Fitting an antibody Fv to a charged, loop-rich face of ribosomal protein uL22

A surface made largely of loops, with charged side chains scattered among a few nonpolar ones, poses an awkward chemical problem. A binder has to cover the nonpolar groups while replacing the water it strips from charges and exposed backbone. The target here was such a surface on the bacterial large ribosomal subunit protein uL22, and the binder was an antibody Fv. All structures were models, and computation rather than experiment decided whether a mutation strengthened binding, weakened it or left it alone.

Target sequence: MQAKAVLRHTPTSPRKMRIVAGLIRGKQVDQAKAILMNSTKAASRNVMQTLKSAVANYSQKNPDTRAGDNDLFIKEIFVDEGPTIKRMLPAPMGRAYRIRKRSNHLTIIVDTVNPVS

Starting Fv: VH: DVQLQESGPSLVKPSQTLSLTCSVTGDSVTRDTWSWIRKFPGNRLEYMGYVKSNGKTYYNPSLKSRISITRDTSKNQYYLDLNSVTTEDTATYYCANTLRDYWGQGTLVTVSA VL: DIVLTQSPATLSVTPGNSVSLSCRASQSVLIVLHWYQQKSHESPRLLIKAATSLQSGIPSRFSGSGSGTDFTLSINSVETEDFGMYFCQQTYSDPVTFGGGTKLEIK

Folding the sequences together gives this model.
Amino acid sequence: MQAKAVLRHTPTSPRKMRIVAGLIRGKQVDQAKAILMNSTKAASRNVMQTLKSAVANYSQKNPDTRAGDNDLFIKEIFVDEGPTIKRMLPAPMGRAYRIRKRSNHLTIIVDTVNPVS
Amino acid sequence: DVQLQESGPSLVKPSQTLSLTCSVTGDSVTRDTWSWIRKFPGNRLEYMGYVKSNGKTYYNPSLKSRISITRDTSKNQYYLDLNSVTTEDTATYYCANTLRDYWGQGTLVTVSA
Amino acid sequence: DIVLTQSPATLSVTPGNSVSLSCRASQSVLIVLHWYQQKSHESPRLLIKAATSLQSGIPSRFSGSGSGTDFTLSINSVETEDFGMYFCQQTYSDPVTFGGGTKLEIK
């Protein structure tokens, strides 16, 4: 059974997150972890956390398998735009103004390279 | 050290059942996926089927009505039964966990009258 | 069934030269394609797992590339011990299938 992890409401722009997601798309998990550990991009920490969660979820769904990082690959990875939070903040001269905070949702799906039915 | 060893007859008559045993040492048949693979004359490989860690089996549709894979966890063995064989079933049969690179030595089974 | 087509069927090479072996899938298997070597009178041996992952104990002159439908096994500076059959295998979709093989032989 494939496994999924989602990181919601990340305060990084979707574009920055997609750059990091693209580095690991379609890779084995051990290769992906090595790429993320050597990356200096800030979003890499969020991607690594989400990848580890997907691997842990795989182990929970498949308790009888010996799936290690070299047995799993990133089947899907994608970033959706999350809600934009609009806030009213006070401004000089008593007039309020709006700000927008962008967010994203990172999804990682992992699966095994071993035969399954 | 993981070792797989096929055993069984080397000659089977048409219409009979081909029965093979794979004995596994150094690992457990209750973990991972354990398979049977055969190699025909002419170097064509066929993945026959497997048994998963949870005991569920998968059979290649080309063999589905004729094949059975079972295991005995107390002996740490798993088995192939292929019913109603013909001369086209002549092949070298391997037991394997292919993605762990565990293979038996292979056993040639000839189907002949 | 996913058909794996290997080419060429036979590849003659002088030791020391480099070669590439092709495996083409009838539909995408993502990266879930593996390469095996089988020498005469031996069992198959796993060389590359998941398109690119070189297995422990396999010389670094072997490498794999590709994804989707097109995959390549490359051997830099072929040695005499490398001659034999090479098979690709996909485990992405049941039934598990093998390619027809490429025979690597001395020129």

Numbering runs sequentially along each chain, and antibody residues are labelled heavy or light. Each trial was built on the running best, initially the starting Fv, and compared with it.

Trial 1 was light Thr91→Ala in CDR-L3. The threonine hydrogen-bonded to the backbone of target Val113 and rested against target Pro115. Predicted binding was about the same, and the mutation was not kept. Alanine retained the proline contact without the hydrogen bond, suggesting that the bond had contributed little.

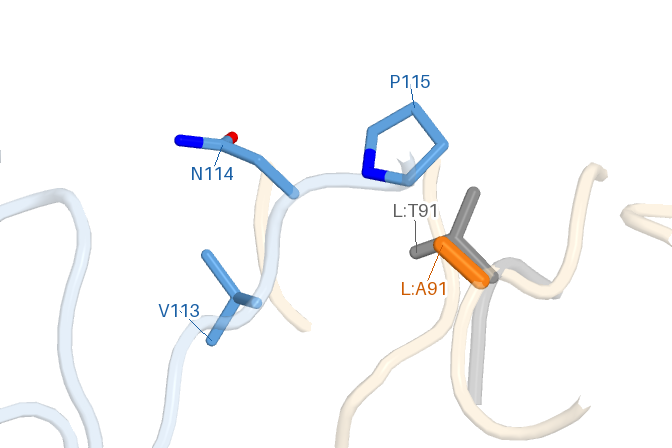
Light Thr91→Ala beside target Val113, Asn114 and Pro115, with the old side chain in gray, the new one in orange and target residues in blue. In every panel, a dashed line is a polar contact in that particular model; the text counts only contacts that most of the models share.

Trial 2 made light Ala50→Trp in CDR-L2, where the alanine's methyl group touched target Gln28. The variant was predicted to bind far worse, and no reliable bound arrangement emerged. The likeliest explanation was that an indole ring could not fit where a methyl already reached the target.

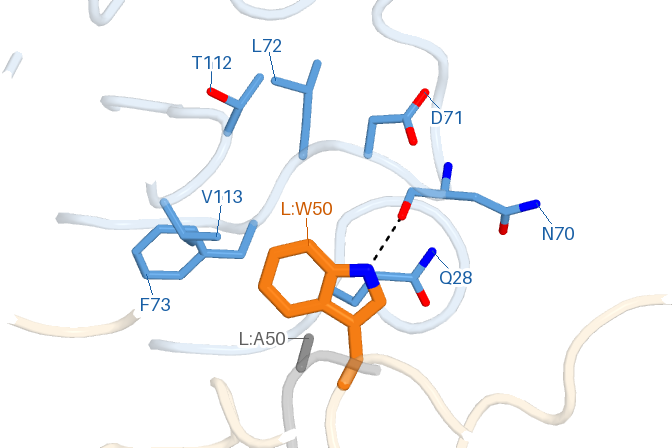
Light Ala50→Trp with target Gln28, Asn70, Asp71, Phe73 and Val113.

Trial 3 combined heavy Arg100→His/light Ala50→Met. The arginine, in CDR-H3, formed a salt bridge with target Asp71 and a hydrogen bond to the backbone of target Arg66, despite lying near that residue's positive charge. The alanine touched target Gln28. Predicted binding fell sharply, leaving the docking uncertain. Histidine lacks arginine's reach and dependable charge, and methionine may have crowded its site, so either could have been responsible.

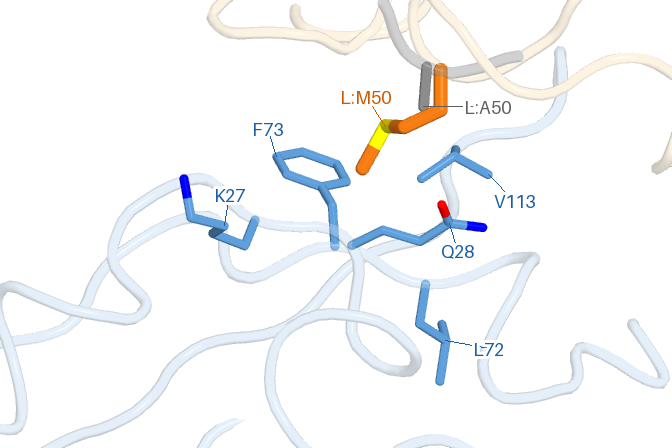
Light Ala50→Met with target Lys27, Gln28, Phe73 and Val113.

In trial 4 the mutations were heavy Leu99→Asn/light Ile31→Pro. The leucine lay against target Val113 and Asn114, and the isoleucine against target Gly26, Lys27 and Phe73. This pair was predicted to bind worse. The asparagine no longer reached target Val113, the proline lost target Lys27, and the salt bridge from heavy Arg100 to target Asp71 disappeared. Those losses, or proline's constraint on CDR-L1, could have accounted for it, but neither mutation could be singled out.

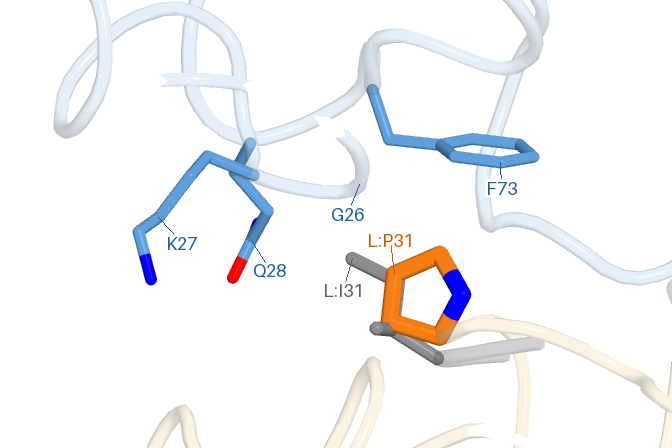
Light Ile31→Pro with target Gly26, Lys27, Gln28 and Phe73.

Trial 5 introduced heavy Arg31→Ser/heavy Arg100→Asp. Both arginines sat near target Arg66, the first pressed against it and the second bonded to its backbone while pairing with target Asp71. The prediction was much worse binding, with no dependable model of the complex. Any relief of repulsion around target Arg66 may have been outweighed by putting a carboxylate near target Asp71.

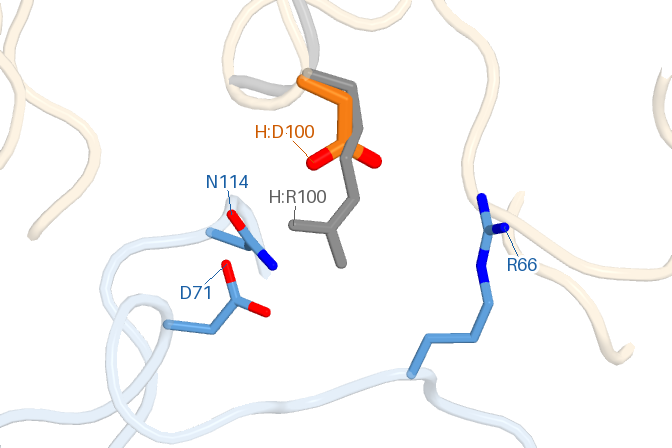
Heavy Arg100→Asp, superposed on the earlier design's pose, with target Arg66, Asp71 and Asn114.

Trial 6 was heavy Arg31→Trp/light Lys49→Asn. The arginine leaned on target Arg66. The lysine, a framework residue, hydrogen-bonded to the backbone of target Asn70, formed a salt bridge with target Asp71 and lay along target Val113. The Fv was predicted to bind far worse and could not be placed with confidence. A short, neutral asparagine was unlikely to do all of the lysine's work, though the tryptophan may also have interfered.

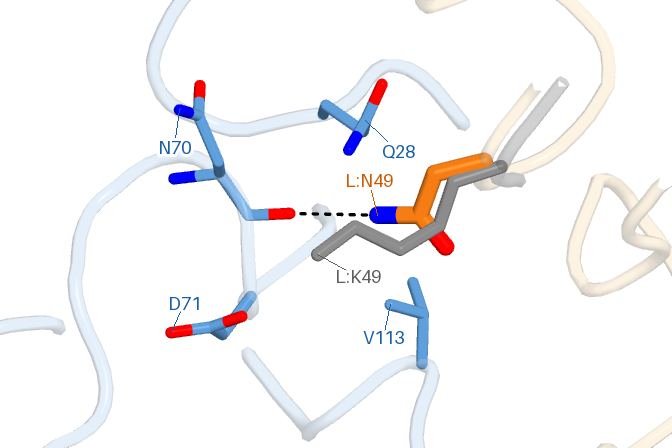
Light Lys49→Asn with target Gln28, Asn70, Asp71 and Val113.

Trial 7 made light Lys49→Tyr/light Thr52→Gln/light Thr91→Leu. The lysine engaged target Asn70, Asp71 and Val113, light Thr52 hydrogen-bonded to target Gln31, and light Thr91 met target Val113 and Pro115. Computed binding dropped steeply, and the binding mode was unresolved. Losing the lysine's charge and enlarging side chains close to the target were both plausible causes.

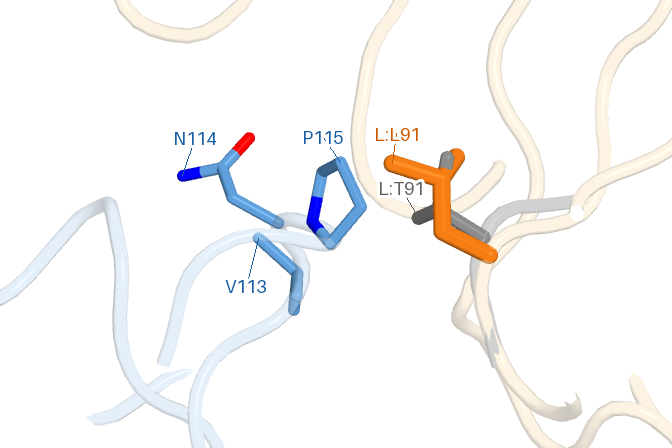
Light Thr91→Leu with target Val113, Asn114 and Pro115.

Trial 8 altered CDR-H1 with heavy Arg31→Lys/heavy Asp32→Tyr. The arginine touched target Arg66, and the aspartate formed a salt bridge with it. Binding was predicted to be essentially unchanged, so the running best stayed. The lysine only grazed target Arg66 and the tyrosine found no consistent partner. Heavy Asp27 and heavy Arg100 also lost their bonds to that arginine, and heavy Ser53 left target Asp64, while light Leu30 gained target Lys75. The attractions to this exposed loop may have been modest, or offset by reduced repulsion and the new contact.

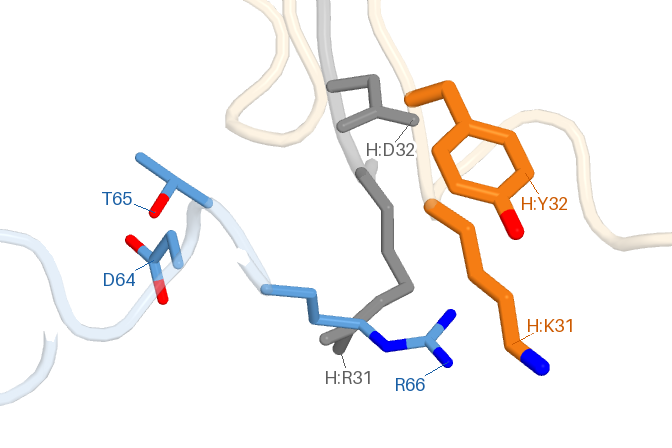
Heavy Arg31→Lys/heavy Asp32→Tyr with target Asp64, Thr65 and Arg66.

Trial 9 brought together heavy Tyr58→Arg/light Lys49→Arg/light Ala50→Glu. The tyrosine brushed target Ser117, the lysine held target Asn70, Asp71 and Val113, and the alanine touched target Gln28. The result was far worse predicted binding and no credible docking. Keeping a positive charge at light 49 was not enough in this combination. Arginine's broader tip may have fitted poorly, or the glutamate may have brought unwelcome bulk and charge near target Asp71.

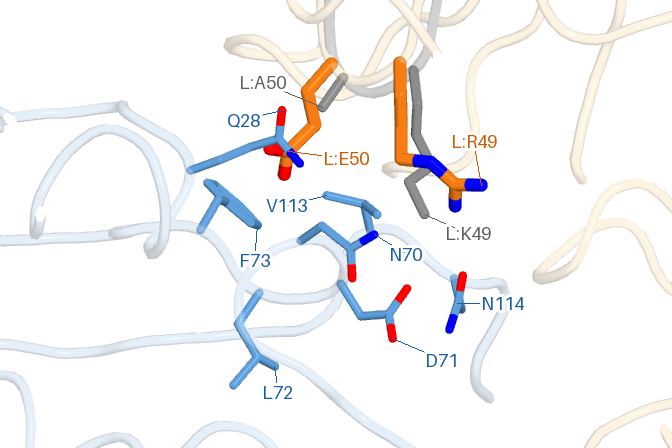
Light Lys49→Arg/light Ala50→Glu, superposed on the earlier design's pose, with target Gln28, Asn70, Asp71, Phe73 and Val113.

Trial 10 tested heavy Leu99→Thr/light Val32→Trp. The leucine contacted target Val113 and Asn114, and the valine sat against target Phe73 and Val113. The variant was predicted to bind much worse, with no settled position on the target. Tryptophan may have overfilled the valine's nonpolar niche, although its effect was not separated from the threonine's.

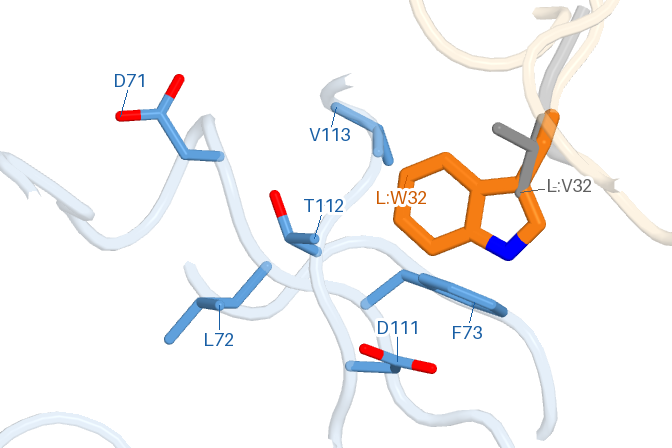
Light Val32→Trp, superposed on the earlier design's pose, with target Asp71, Phe73, Asp111 and Val113.

Trial 11 was light Tyr92→Gln, replacing a ring that only skimmed target Lys75. It made no appreciable difference to predicted binding and was not retained. The glutamine lightly touched target Phe73 and Val116, and the heavy chain picked up contacts with target Asp64, Arg66 and Ser117. One marginal side chain had apparently been exchanged for another.

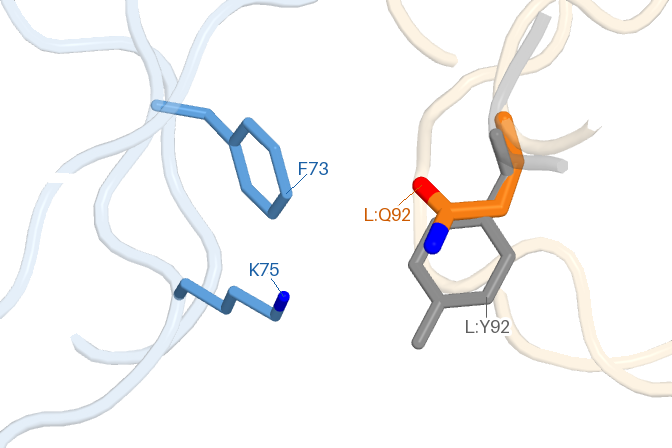
Light Tyr92→Gln with target Phe73 and Lys75.

Trial 12 paired heavy Leu99→Val/light Thr91→Ala. The leucine touched target Val113 and Asn114, while the threonine bonded to the backbone of target Val113 and touched target Pro115. This design was predicted to bind better and became the running best. The valine kept only target Asn114, and the alanine only target Pro115. Since the alanine alone had been neutral, the gain pointed to the valine or to the pairing. The contacts did not explain it, though shorter side chains may have let the target's tail settle more comfortably.

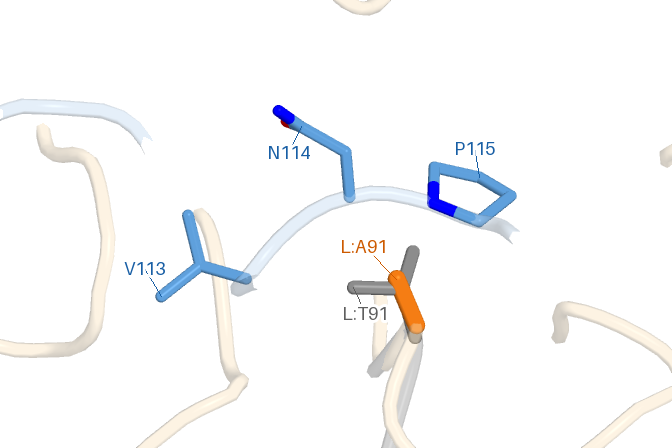
Light Thr91→Ala with target Val113, Asn114 and Pro115.

Trial 13 made heavy Asp27→Gln/heavy Arg100→Thr/light Lys49→Gln. The aspartate formed a salt bridge with target Arg66, the arginine bonded to that residue's backbone and paired with target Asp71, and the lysine engaged target Asn70, Asp71 and Val113. Predicted binding was far worse, and no trustworthy complex was obtained. Removing the positive partners of target Asp71 together was a likely cause, though the aspartate's loss may have added to it.

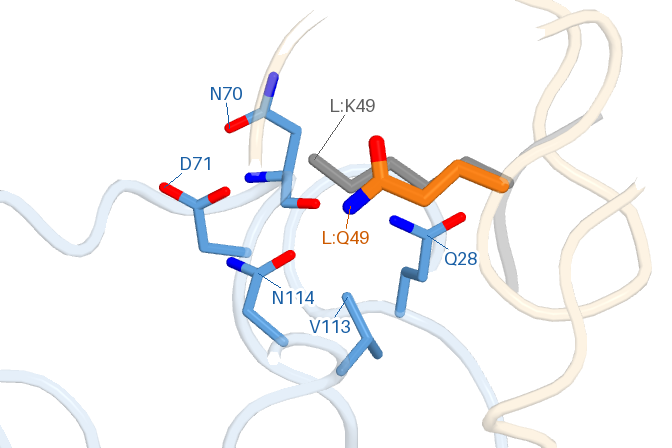
Light Lys49→Gln, superposed on the earlier design's pose, with target Gln28, Asn70, Asp71 and Val113.

Trial 14 was light Leu30→Phe in CDR-L1, where the leucine now touched target Phe73 and Lys75. The mutation improved predicted binding and was carried forward. Phenylalanine kept both partners, and light Tyr92 now lay against target Lys75 and hydrogen-bonded to it. The broad ring probably covered the target's aromatic ring and lysine methylenes more fully, and may have helped position the lysine for the tyrosine.

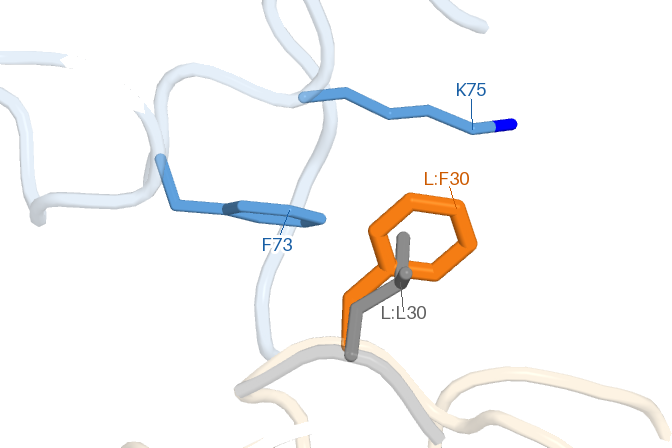
Light Leu30→Phe with target Phe73 and Lys75.

Trial 15 introduced heavy Ser53→Glu/heavy Thr98→Leu/heavy Val99→Asn. The serine touched target Asp64 and bonded to its backbone, the threonine scarcely reached target Pro115, and the valine contacted target Asn114. The variant was predicted to bind better and became the running best. The leucine now met target Val116, while the asparagine kept target Asn114, touched target Val116 and hydrogen-bonded to its backbone. Heavy Thr33 and heavy Tyr50 also closed around that valine, and light Ile31 reached target Val113, as some heavy-chain contacts with target Pro115 and Ser117 fell away. Enclosing the valine while satisfying its backbone probably outweighed placing the glutamate near the like-charged target Asp64, but no single mutation could be credited.

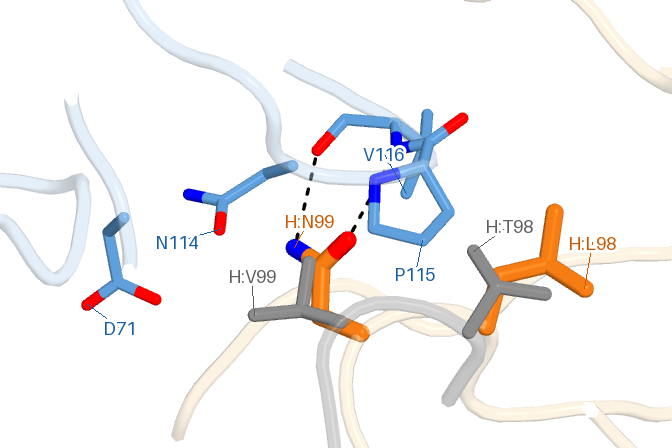
Heavy Thr98→Leu/heavy Val99→Asn with target Asp71, Asn114, Pro115 and Val116.

Trial 16 tested heavy Asp32→Tyr alone. By then the aspartate made only glancing contact with target Arg66. Predicted binding was worse. The tyrosine made no lasting contact, and hydrogen bonds were lost from heavy Lys52 to target Ser117, heavy Asn54 to target Asp64, and light Lys49 to target Asn70. These scattered losses suggested an indirect shift in seating. The same mutation had been tolerated in trial 8, so its cost seemed to depend on the surrounding residues.

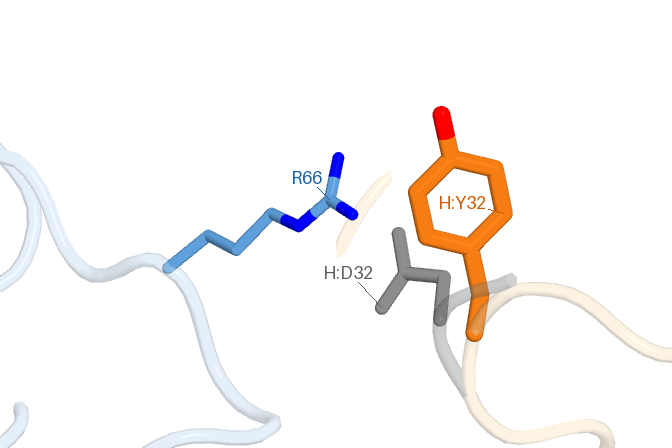
Heavy Asp32→Tyr with target Arg66.

Trial 17 made heavy Leu98→Ile/light Val96→Leu. The leucine lay against target Val116, and the valine just reached target Pro115. The pair was predicted to bind far worse. The isoleucine touched both target residues, the new leucine grazed them, and light Lys49 gained a hydrogen bond to target Asn114. However, light Gln89 lost its packing and backbone hydrogen bond at target Pro115, and heavy Lys52 lost its bond to the backbone of target Ser117. Altered branching or added bulk may have nudged the tail away from these polar partners.

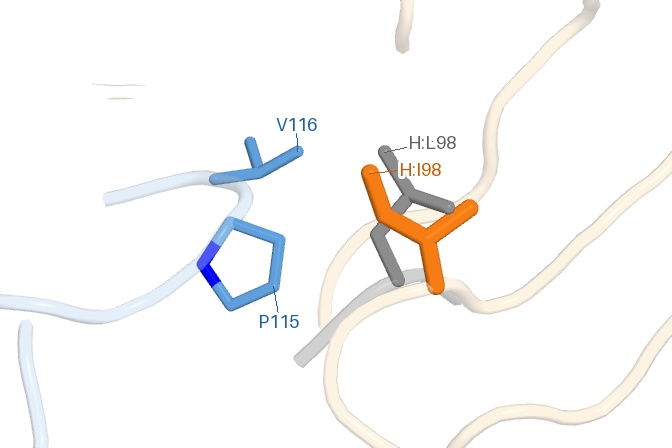
Heavy Leu98→Ile with target Pro115 and Val116.

The best design overall was that of trial 15, carrying heavy Ser53→Glu/heavy Thr98→Leu/heavy Leu99→Asn/light Leu30→Phe/light Thr91→Ala relative to the start. It was predicted to bind far better than the starting Fv, with a confidently modelled interface.

Final Fv: VH: DVQLQESGPSLVKPSQTLSLTCSVTGDSVTRDTWSWIRKFPGNRLEYMGYVKENGKTYYNPSLKSRISITRDTSKNQYYLDLNSVTTEDTATYYCANLNRDYWGQGTLVTVSA VL: DIVLTQSPATLSVTPGNSVSLSCRASQSVFIVLHWYQQKSHESPRLLIKAATSLQSGIPSRFSGSGSGTDFTLSINSVETEDFGMYFCQQAYSDPVTFGGGTKLEIK

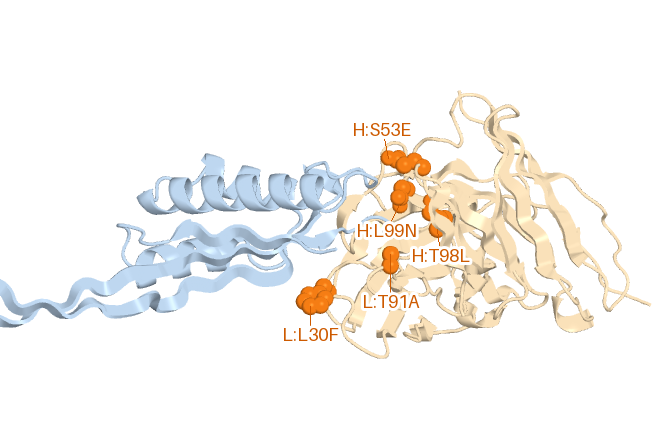
The final complex, with the target in pale blue, the Fv in pale orange and side chains that differ from the start as orange spheres.

The predictions favored a binder that gripped the target's tail, from Val113 to Ser117, by both its side chains and its backbone. Target Val116 was enclosed by heavy Thr33, Tyr47, Tyr50, Leu98 and Asn99, and target Pro115 by light His34, Gln89 and a small residue at light 91. Light His34 and Gln89 and heavy Lys52 and Asn99 supplied the backbone hydrogen bonds. Around target Phe73, the favored arrangement was an aromatic ring at light 30 and compact aliphatic residues at light 31 and 32, with light Tyr92 bonding to target Lys75. Target Asn70 and Asp71 were served by light Lys49, next to an alanine at light 50.

The predictions argued against bulk at light 50 and probably light 32, tyrosine at heavy 32 in the final setting, and jointly reshaping heavy 98 and light 96. Every variant that replaced light Lys49 or heavy Arg100 was predicted to bind far worse, so both seemed worth keeping, although neither was changed alone and the arginine's salt bridge was absent from the final model. Salt bridges to target Arg66 appeared less important than a close fit around the tail and the Phe73 patch.